# Reshaping a nanobody against a DUF2089 domain protein

The site on this DUF2089 domain-containing protein from Clostridium luticellarii poses a mixed chemical problem. Helices rich in lysine and acidic residues surround a few hydrophobic side chains and a short loop with exposed backbone. A binder has to cover the nonpolar surface without leaving the neighbouring polar groups short of partners.

Target sequence: MGLVAADFEMSKFEYLTKDQLKFIEVFLKNRGNIKDVEKELGISYPTVRSKLDEVIAALGYNVSQSSKVDKKKIVDMLDRGEITADQAIKMMNE

Starting nanobody: QVQLVESGGGLVQAGGSLRLSCAVSGRTSSIYTMGWFRQAPGKEREFVATIVWKIGFTLYADSVKGRFTISRDTAKNMVFLQMNSLKIEDTALYYCAVILNYKGGDSSDESAYDYWGQGTQVTVSS

Co-folded model of the target and the binder:
Amino acid sequence: MGLVAADFEMSKFEYLTKDQLKFIEVFLKNRGNIKDVEKELGISYPTVRSKLDEVIAALGYNVSQSSKVDKKKIVDMLDRGEITADQAIKMMNE
Amino acid sequence: QVQLVESGGGLVQAGGSLRLSCAVSGRTSSIYTMGWFRQAPGKEREFVATIVWKIGFTLYADSVKGRFTISRDTAKNMVFLQMNSLKIEDTALYYCAVILNYKGGDSSDESAYDYWGQGTQVTVSS
Repeated sequence: MGLVAADFEMSKFEYLTKDQLKFIEVFLKNRGNIKDVEKELGISYPTVRSKLDEVIAALGYNVSQSSKVDKKKIVDMLDRGEITADQAIKMMNE
Repeated sequence: QVQLVESGGGLVQAGGSLRLSCAVSGRTSSIYTMGWFRQAPGKEREFVATIVWKIGFTLYADSVKGRFTISRDTAKNMVFLQMNSLKIEDTALYYCAVILNYKGGDSSDESAYDYWGQGTQVTVSS
């Protein structure tokens, strides 16, 4: 079998930045343990989550936003008096 | 317990480049992360870049991405900031800082840093 100089599909990982690749390495090495990733990279849990979402998107997949995060924001707005209860219910049902 | 000395600041024309250096001395075996921050007149000090000492993982402020590069030489205990395509708004006093004990949170937060240098002035003219 000879080496074929032909077009081949680039690995999705080849489009990631150097720091994104380091993030993945650390994430896998720690078997997804968020606290260990935070400690190794010097970043907070929300930042770990954000960087993971960025990698998922860079690989070409959809990033789902938590509906609980959206609902918490709506509840916080209601608690602060920024919206009415009727408005909050309408926002949560969209 | 750790001393930081910045150098390399100066006057440069817009579009130009400068390289800042920070030499770290003292108990350097415990360096966790090094960072660069800057403070323009009348403004709060802001994050520029950080590098995790052991693995070289970097973070950058959005305003400098693509123009600035942080790097380190662990053998010489030095951290560098290569600043290209300088803009007038990059004019500031630039500080080197170190984290010895990670306390949680983001290394982009200045409150995470244990020791600070005196700063080196970068002035960008039109």

Numbering runs sequentially along each chain and follows no antibody scheme. All structures and outcomes here are inferred from computed models of the complex, not measured. Each step mutates the best design so far, called the parent, and is compared with it. Mutated positions always belong to the binder.

## 1. Position 57

Mutating phenylalanine 57 to serine gives a large loss in predicted affinity. In the parent, this CDR2 ring rests against target Asp19, Lys22, Leu41 and Lys51. The variant cannot be placed reliably on the target. Serine is probably too small and polar to cover the leucine and the nonpolar stems of the lysines.

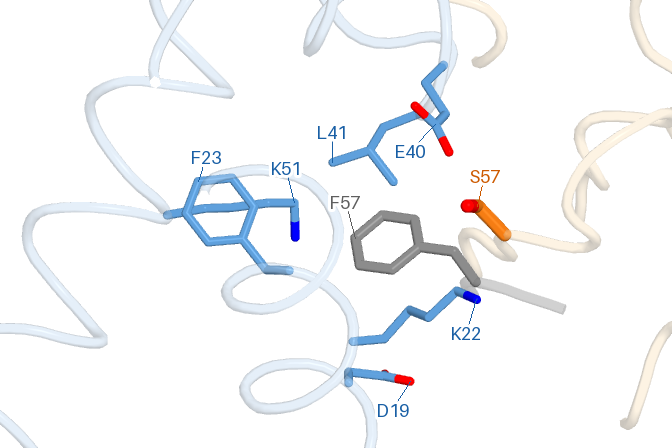
Phenylalanine 57 to serine near target Asp19, Lys22, Leu41 and Lys51, with the old side chain gray, the new one orange and target residues blue. Here and below, any dashes link polar atoms that lie close in one sampled model; the text follows the consensus of the predictions, so the two can differ.

## 2. Position 107

Once serine 107 is changed to proline, the predicted interaction is severely undermined. Ser107 in CDR3 hydrogen bonds to the backbone of target Gly42, partly through its own backbone. Proline has neither an amide hydrogen nor a hydroxyl, which may explain why no dependable binding mode emerges.

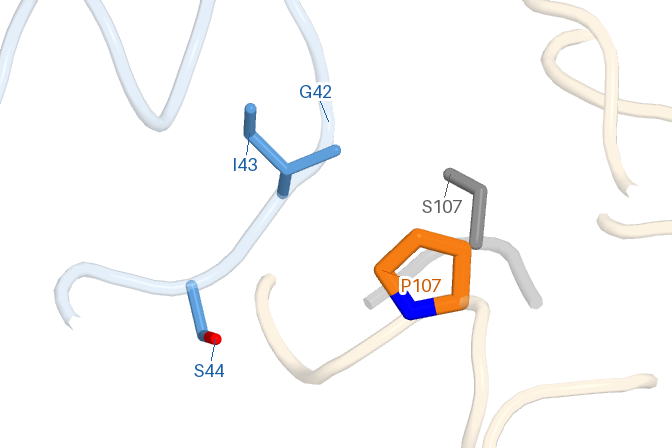
Serine 107 to proline beside target Gly42, Ile43 and Ser44.

## 3. Position 59

Under leucine 59 to phenylalanine, predicted affinity moves sharply downward. Leu59 in CDR2 only grazes target Ile43 and Lys51, yet the variant's placement becomes uncertain. Such light contacts do not explain so large an effect.

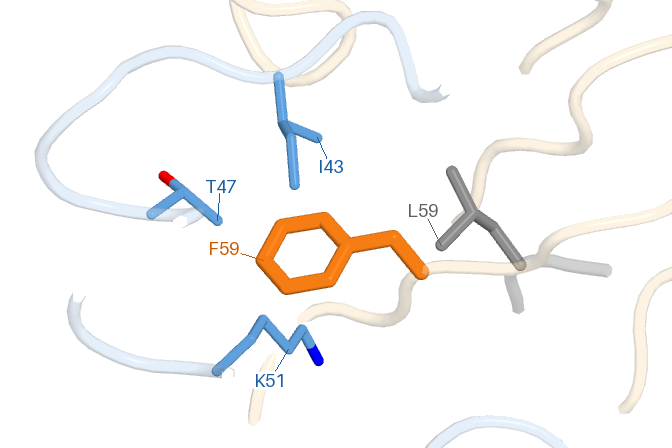
Leucine 59 to phenylalanine near target Ile43, Thr47 and Lys51.

## 4. Positions 55 and 59

Pairing isoleucine 55 to tyrosine with leucine 59 to methionine brings a large predicted loss. The parent's Ile55, in CDR2, hydrogen bonds through its backbone to target Lys22, while Leu59 brushes Ile43 and Lys51. Tyrosine keeps the same backbone groups, so any harm from it would more likely come from bulk or loop shape. With no trustworthy complex, neither mutation can be singled out.

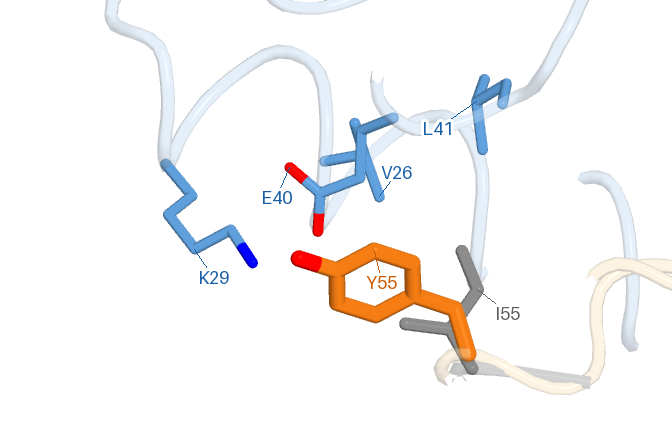
Isoleucine 55 to tyrosine, laid onto the parent's pose near target Val26, Lys29, Glu40 and Leu41.

## 5. Position 32

With tyrosine 32 changed to alanine, the modelled interaction is weakened. Tyr32 in CDR1 lies against target Gly42 and hydrogen bonds to the backbone of Lys39 and Gly42, whereas alanine keeps no consistent contact. Glycine leaves flat backbone exposed, a natural resting place for a ring. This mutation removes ring and hydroxyl together, so it does not show which matters.

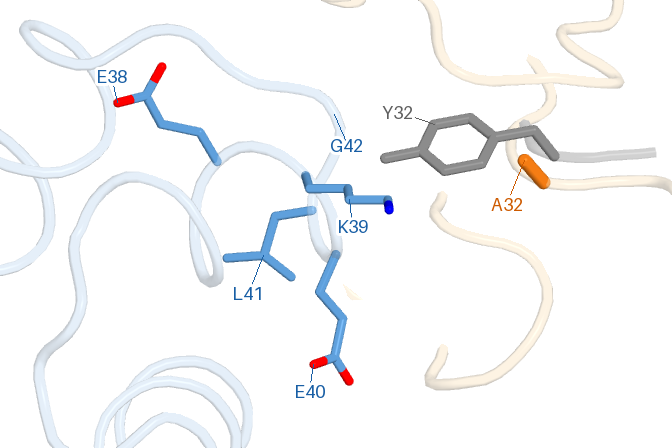
Tyrosine 32 to alanine beside target Lys39, Glu40, Leu41 and Gly42.

## 6. Positions 55 and 58

Under isoleucine 55 to tyrosine and threonine 58 to isoleucine, predicted affinity falls steeply. In the parent, Ile55 bonds to target Lys22, and Thr58 in CDR2 holds Asp19 through both backbone and side chain. The variant finds no convincing fit. Isoleucine would put a larger, nonpolar group beside a carboxylate, but Tyr55, shared with step 4, could also be responsible.

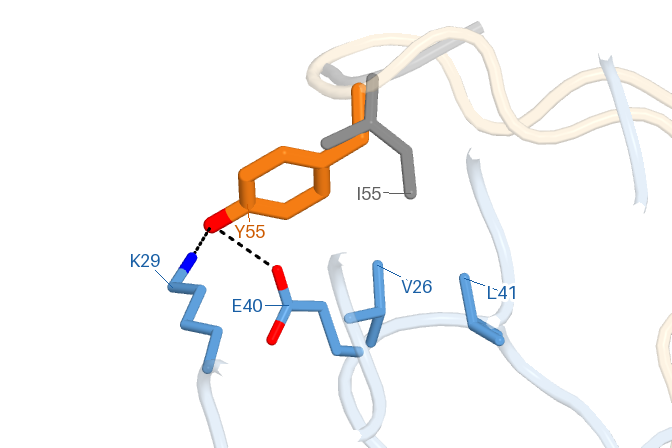
Isoleucine 55 to tyrosine near target Val26, Lys29, Glu40 and Leu41.

## 7. Positions 55 and 102

The variant with isoleucine 55 to methionine and tyrosine 102 to glutamine shows a large predicted loss. Tyr102 in CDR3 covers target Lys39 and Gly42 and hydrogen bonds to the Ile43 backbone. Glutamine gives up that flat face, while methionine removes the branching from the residue whose backbone holds target Lys22. Either could matter, and the model is too uncertain to show new contacts.

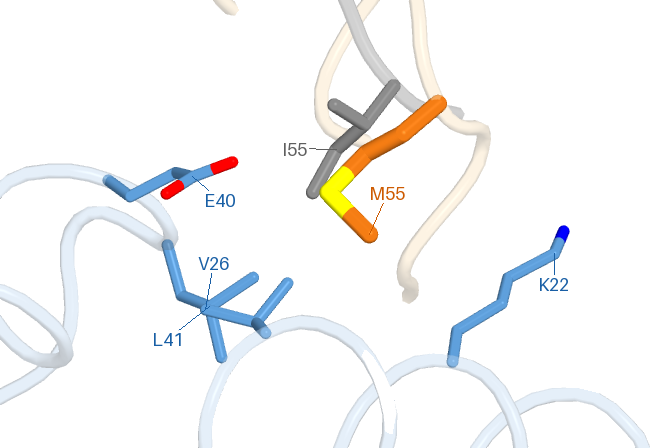
Isoleucine 55 to methionine near target Lys22, Val26, Glu40 and Leu41.

## 8. Positions 32 and 102

Once tyrosine 32 to phenylalanine and tyrosine 102 to phenylalanine are made, the predicted interaction is strengthened. Both residues lose their hydrogen bonds to the target backbone but keep their packing: Phe32 sits on Glu40 and Gly42, and Phe102 on Lys39 and Gly42. Together with step 5, this suggests that the rings matter more than the hydroxyls, whose bonds may not repay the cost of shedding water. The gain belongs to the pair, and both are carried into the new parent.

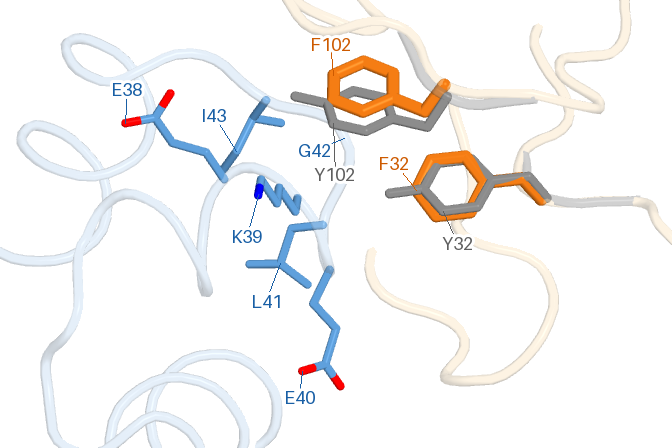
Tyrosines 32 and 102 to phenylalanine along target Glu38 to Ile43, with the old binder laid onto the new pose.

## 9. Positions 102 and 107

Under phenylalanine 102 to tryptophan and serine 107 to phenylalanine, expected affinity drops a long way. The parent's residues both meet target Gly42, Phe102 by packing and Ser107 by hydrogen bonding. Enlarging both may crowd this short loop, and Phe107 also lacks the hydroxyl. No reliable arrangement is available to confirm either idea.

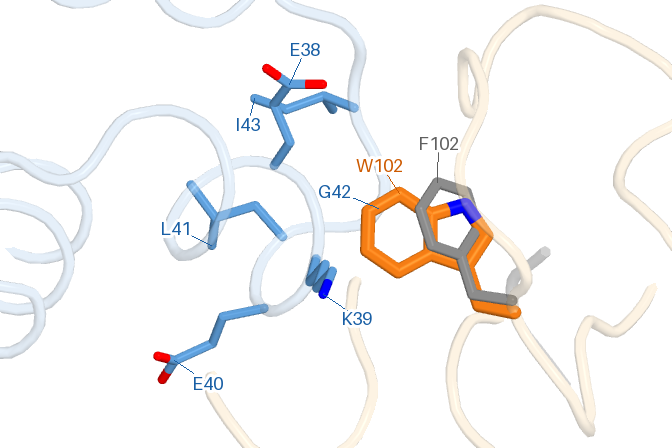
Phenylalanine 102 to tryptophan, laid onto the parent's pose near target Lys39, Gly42 and Ile43.

## 10. Position 58

Mutating threonine 58 to serine yields a gain in predicted affinity. Ser58 keeps the backbone hydrogen bond to target Asp19 and loses the side-chain one. Nearby, binder Leu59 takes over from Phe57 in packing against target Lys51. Removing a methyl group may let CDR2 settle better, which would also fit the poor result with the bulkier isoleucine in step 6. Ser58 joins the parent.

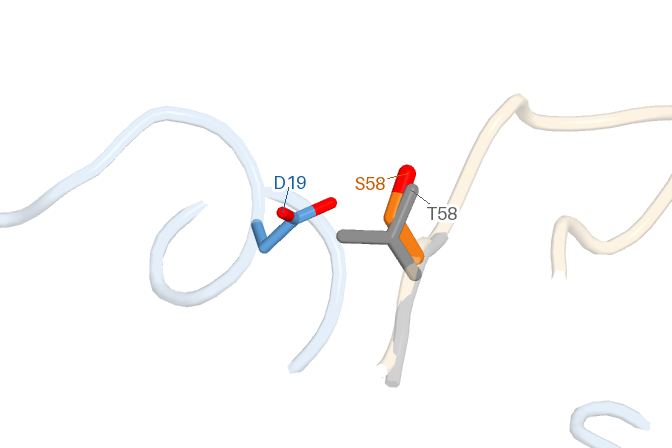
Threonine 58 to serine beside target Asp19.

## 11. Positions 105 and 106

After glycine 105 to valine and aspartate 106 to alanine, the predicted interaction is badly undermined. In the parent's CDR3, Gly105 pairs backbone to backbone with target Ser44, while Asp106 hydrogen bonds to Ser44 and Thr47 and packs against Ile43 and Ser44. Val105 makes no lasting contact, Ala106 keeps only Ile43, and binder Leu59 leaves target Lys51. Dismantling this polar network is the likely cause, though the two mutations are not separated.

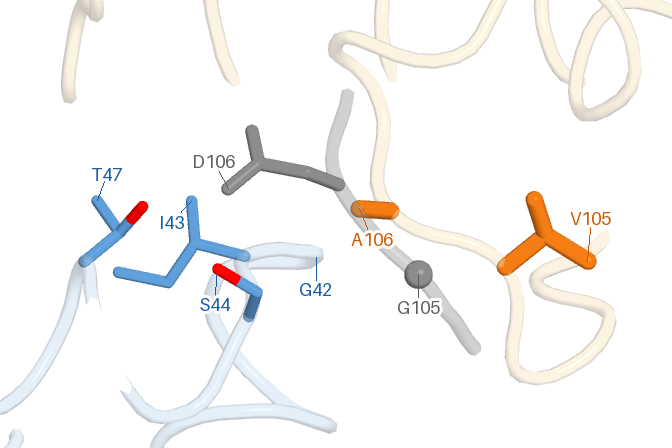
Glycine 105 to valine and aspartate 106 to alanine near target Gly42, Ile43, Ser44 and Thr47.

## 12. Position 106

Under aspartate 106 to histidine, computed affinity moves far downward. Histidine packs against target Ile43, Ser44 and Thr47 and still hydrogen bonds to Thr47, but the bonds to Ser44 disappear. In CDR2, Phe57 loses its contact with target Phe23, and Leu59 its contact with Lys51. Packing seems a poor substitute for a compact carboxylate that accepts hydrogen bonds from both backbone and hydroxyls.

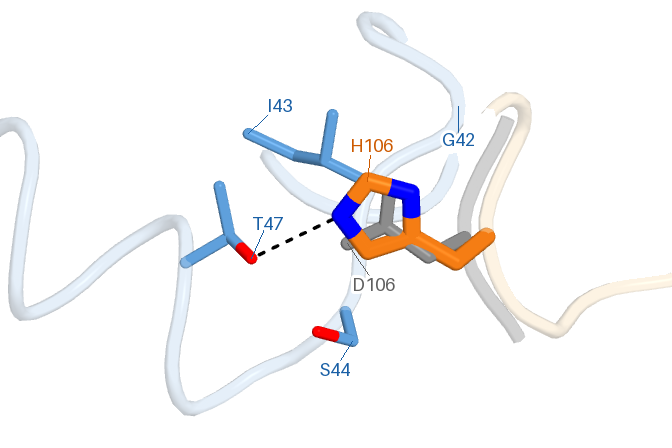
Aspartate 106 to histidine beside target Ile43, Ser44 and Thr47.

## 13. Positions 102 and 107

Combining phenylalanine 102 to arginine with serine 107 to proline produces a large predicted loss. Arg102 trades the ring's contact on target Gly42 for packing and a hydrogen bond to the backbone at Lys39. Pro107 touches Ile43 but gives up the bonds to Gly42, and binder Gly105 lets go of target Ser44. New packing by binder Phe32 and Ile55 on target Leu41 does not appear to compensate. Proline alone is damaging in step 2, so arginine's share is unclear.

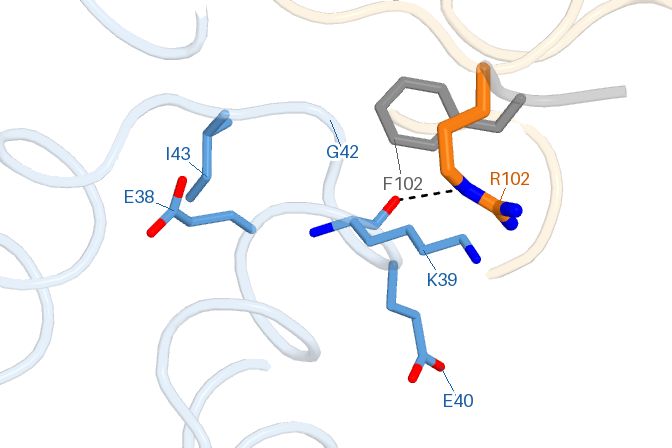
Phenylalanine 102 to arginine near target Lys39, Gly42 and Ile43.

## 14. Positions 56 and 107

Once glycine 56 to proline and serine 107 to glycine are made, the modelled interaction is greatly weakened. The parent uses the Gly56 backbone in CDR2 to hold target Lys22, and Ser107 to hold Gly42. Proline restricts the first loop, while glycine loosens the second and removes its hydroxyl. Both anchors could be disturbed, but the variant's position on the target is unresolved.

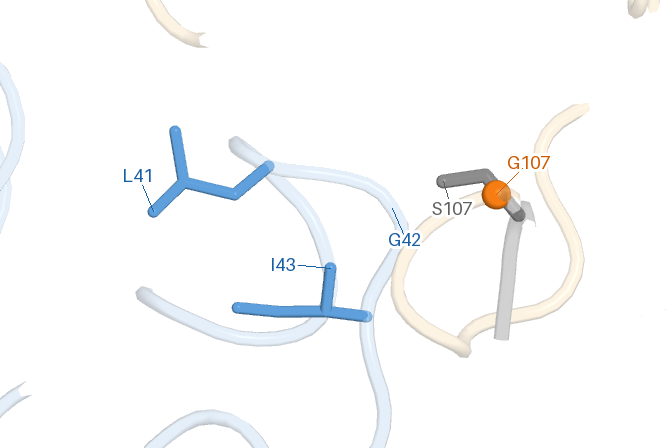
Serine 107 to glycine, laid onto the parent's pose near target Leu41, Gly42 and Ile43.

## 15. Positions 32 and 106

Under phenylalanine 32 to tyrosine and aspartate 106 to glutamate, predicted affinity declines. Tyr32 regains its hydrogen bonds to the backbone of target Lys39 and Gly42 but stops packing on Glu40. Glu106 preserves the bonds to Ser44 and Thr47 while losing contact with Ile43, and the CDR2 contacts with target Phe23 and Lys51 also lapse. Keeping the carboxylate may be why the loss is milder than with histidine. Either mutation could account for the decline.

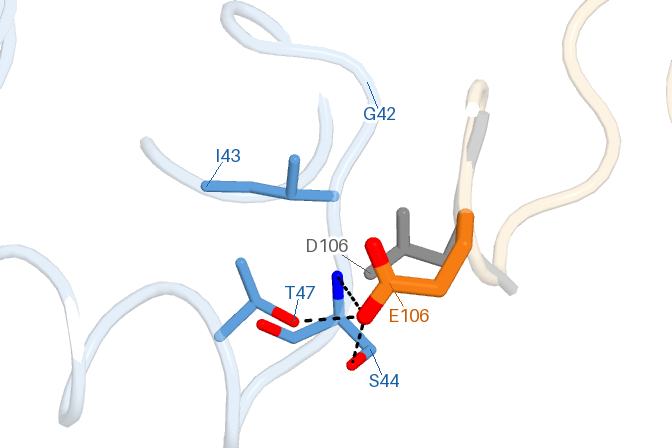
Aspartate 106 to glutamate beside target Ile43, Ser44 and Thr47.

## 16. Positions 56 and 57

The variant with glycine 56 to aspartate and phenylalanine 57 to tryptophan gains predicted affinity. Asp56 keeps the backbone bond to target Lys22 and adds salt bridges to Lys18 and Lys22. Where Phe57 touches Asp19, Phe23 and Leu41, Trp57 spans Asp19, Leu41, Ile43 and Lys51 and hydrogen bonds to the Asp19 backbone.

Around them, binder Ile55 gains packing on target Leu41, Leu59 shifts from Lys51 to Thr47, and framework Lys65 forms a salt bridge with Glu54. Charge matching and a broader ring are both plausible contributors, and neither is tested alone. Both mutations are kept.

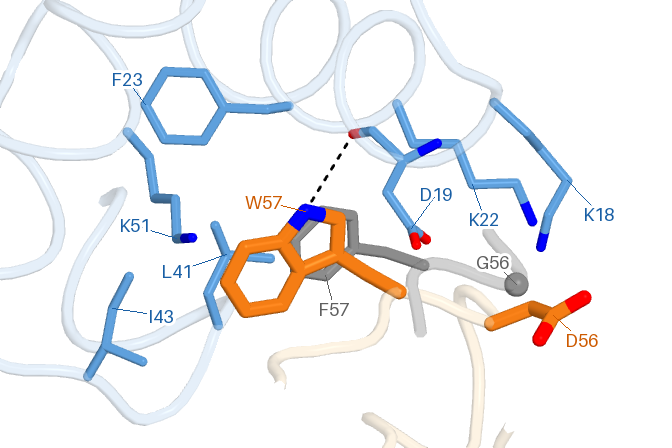
Glycine 56 to aspartate and phenylalanine 57 to tryptophan among target Lys18, Asp19, Lys22, Leu41, Ile43 and Lys51.

## The resulting design

The best design is the variant from step 16, carrying Phe32, Asp56, Trp57, Ser58 and Phe102. It has a confidently modelled interface and is predicted to bind far better than the starting nanobody.

Final sequence: QVQLVESGGGLVQAGGSLRLSCAVSGRTSSIFTMGWFRQAPGKEREFVATIVWKIDWSLYADSVKGRFTISRDTAKNMVFLQMNSLKIEDTALYYCAVILNFKGGDSSDESAYDYWGQGTQVTVSS

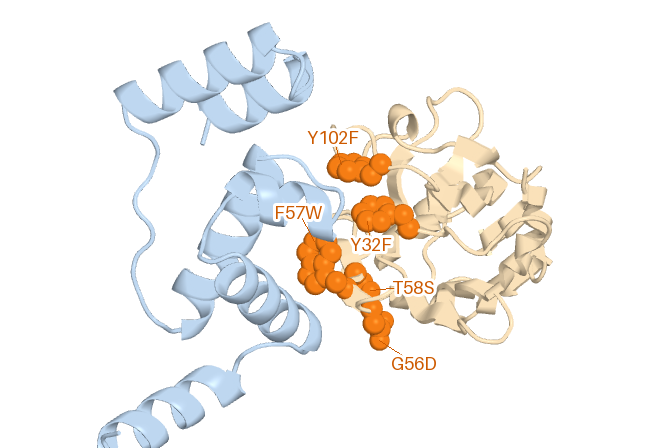
The whole final complex, with the target pale blue, the binder pale orange and side chains that differ from the start as orange spheres.

## What this target wants

Against target Asp19, Leu41, Ile43 and Lys51, the predictions favor a large aromatic at binder position 57. They favor tryptophan there together with aspartate at 56, which faces target Lys18 and Lys22. A small serine suits position 58, with its backbone bonded to Asp19. Ile55 and Leu59 are best retained, although only position 59 is tested alone.

Along target Lys39 to Gly42, the models prefer phenylalanine at both 32 and 102. The loop from Gly42 to Ser44, with nearby Thr47, is best met by binder Gly105, Asp106 and Ser107, which supply backbone pairing, a short carboxylate and a hydroxyl.

The predictions argue against stripping the rings from 32 or 57, putting a ring at 59, or placing histidine at 106 or proline at 107. They do not reward hydrogen bonds for their own sake: some are shed with a predicted gain, whereas every variant that alters the three CDR3 residues gripping the target loop fares worse.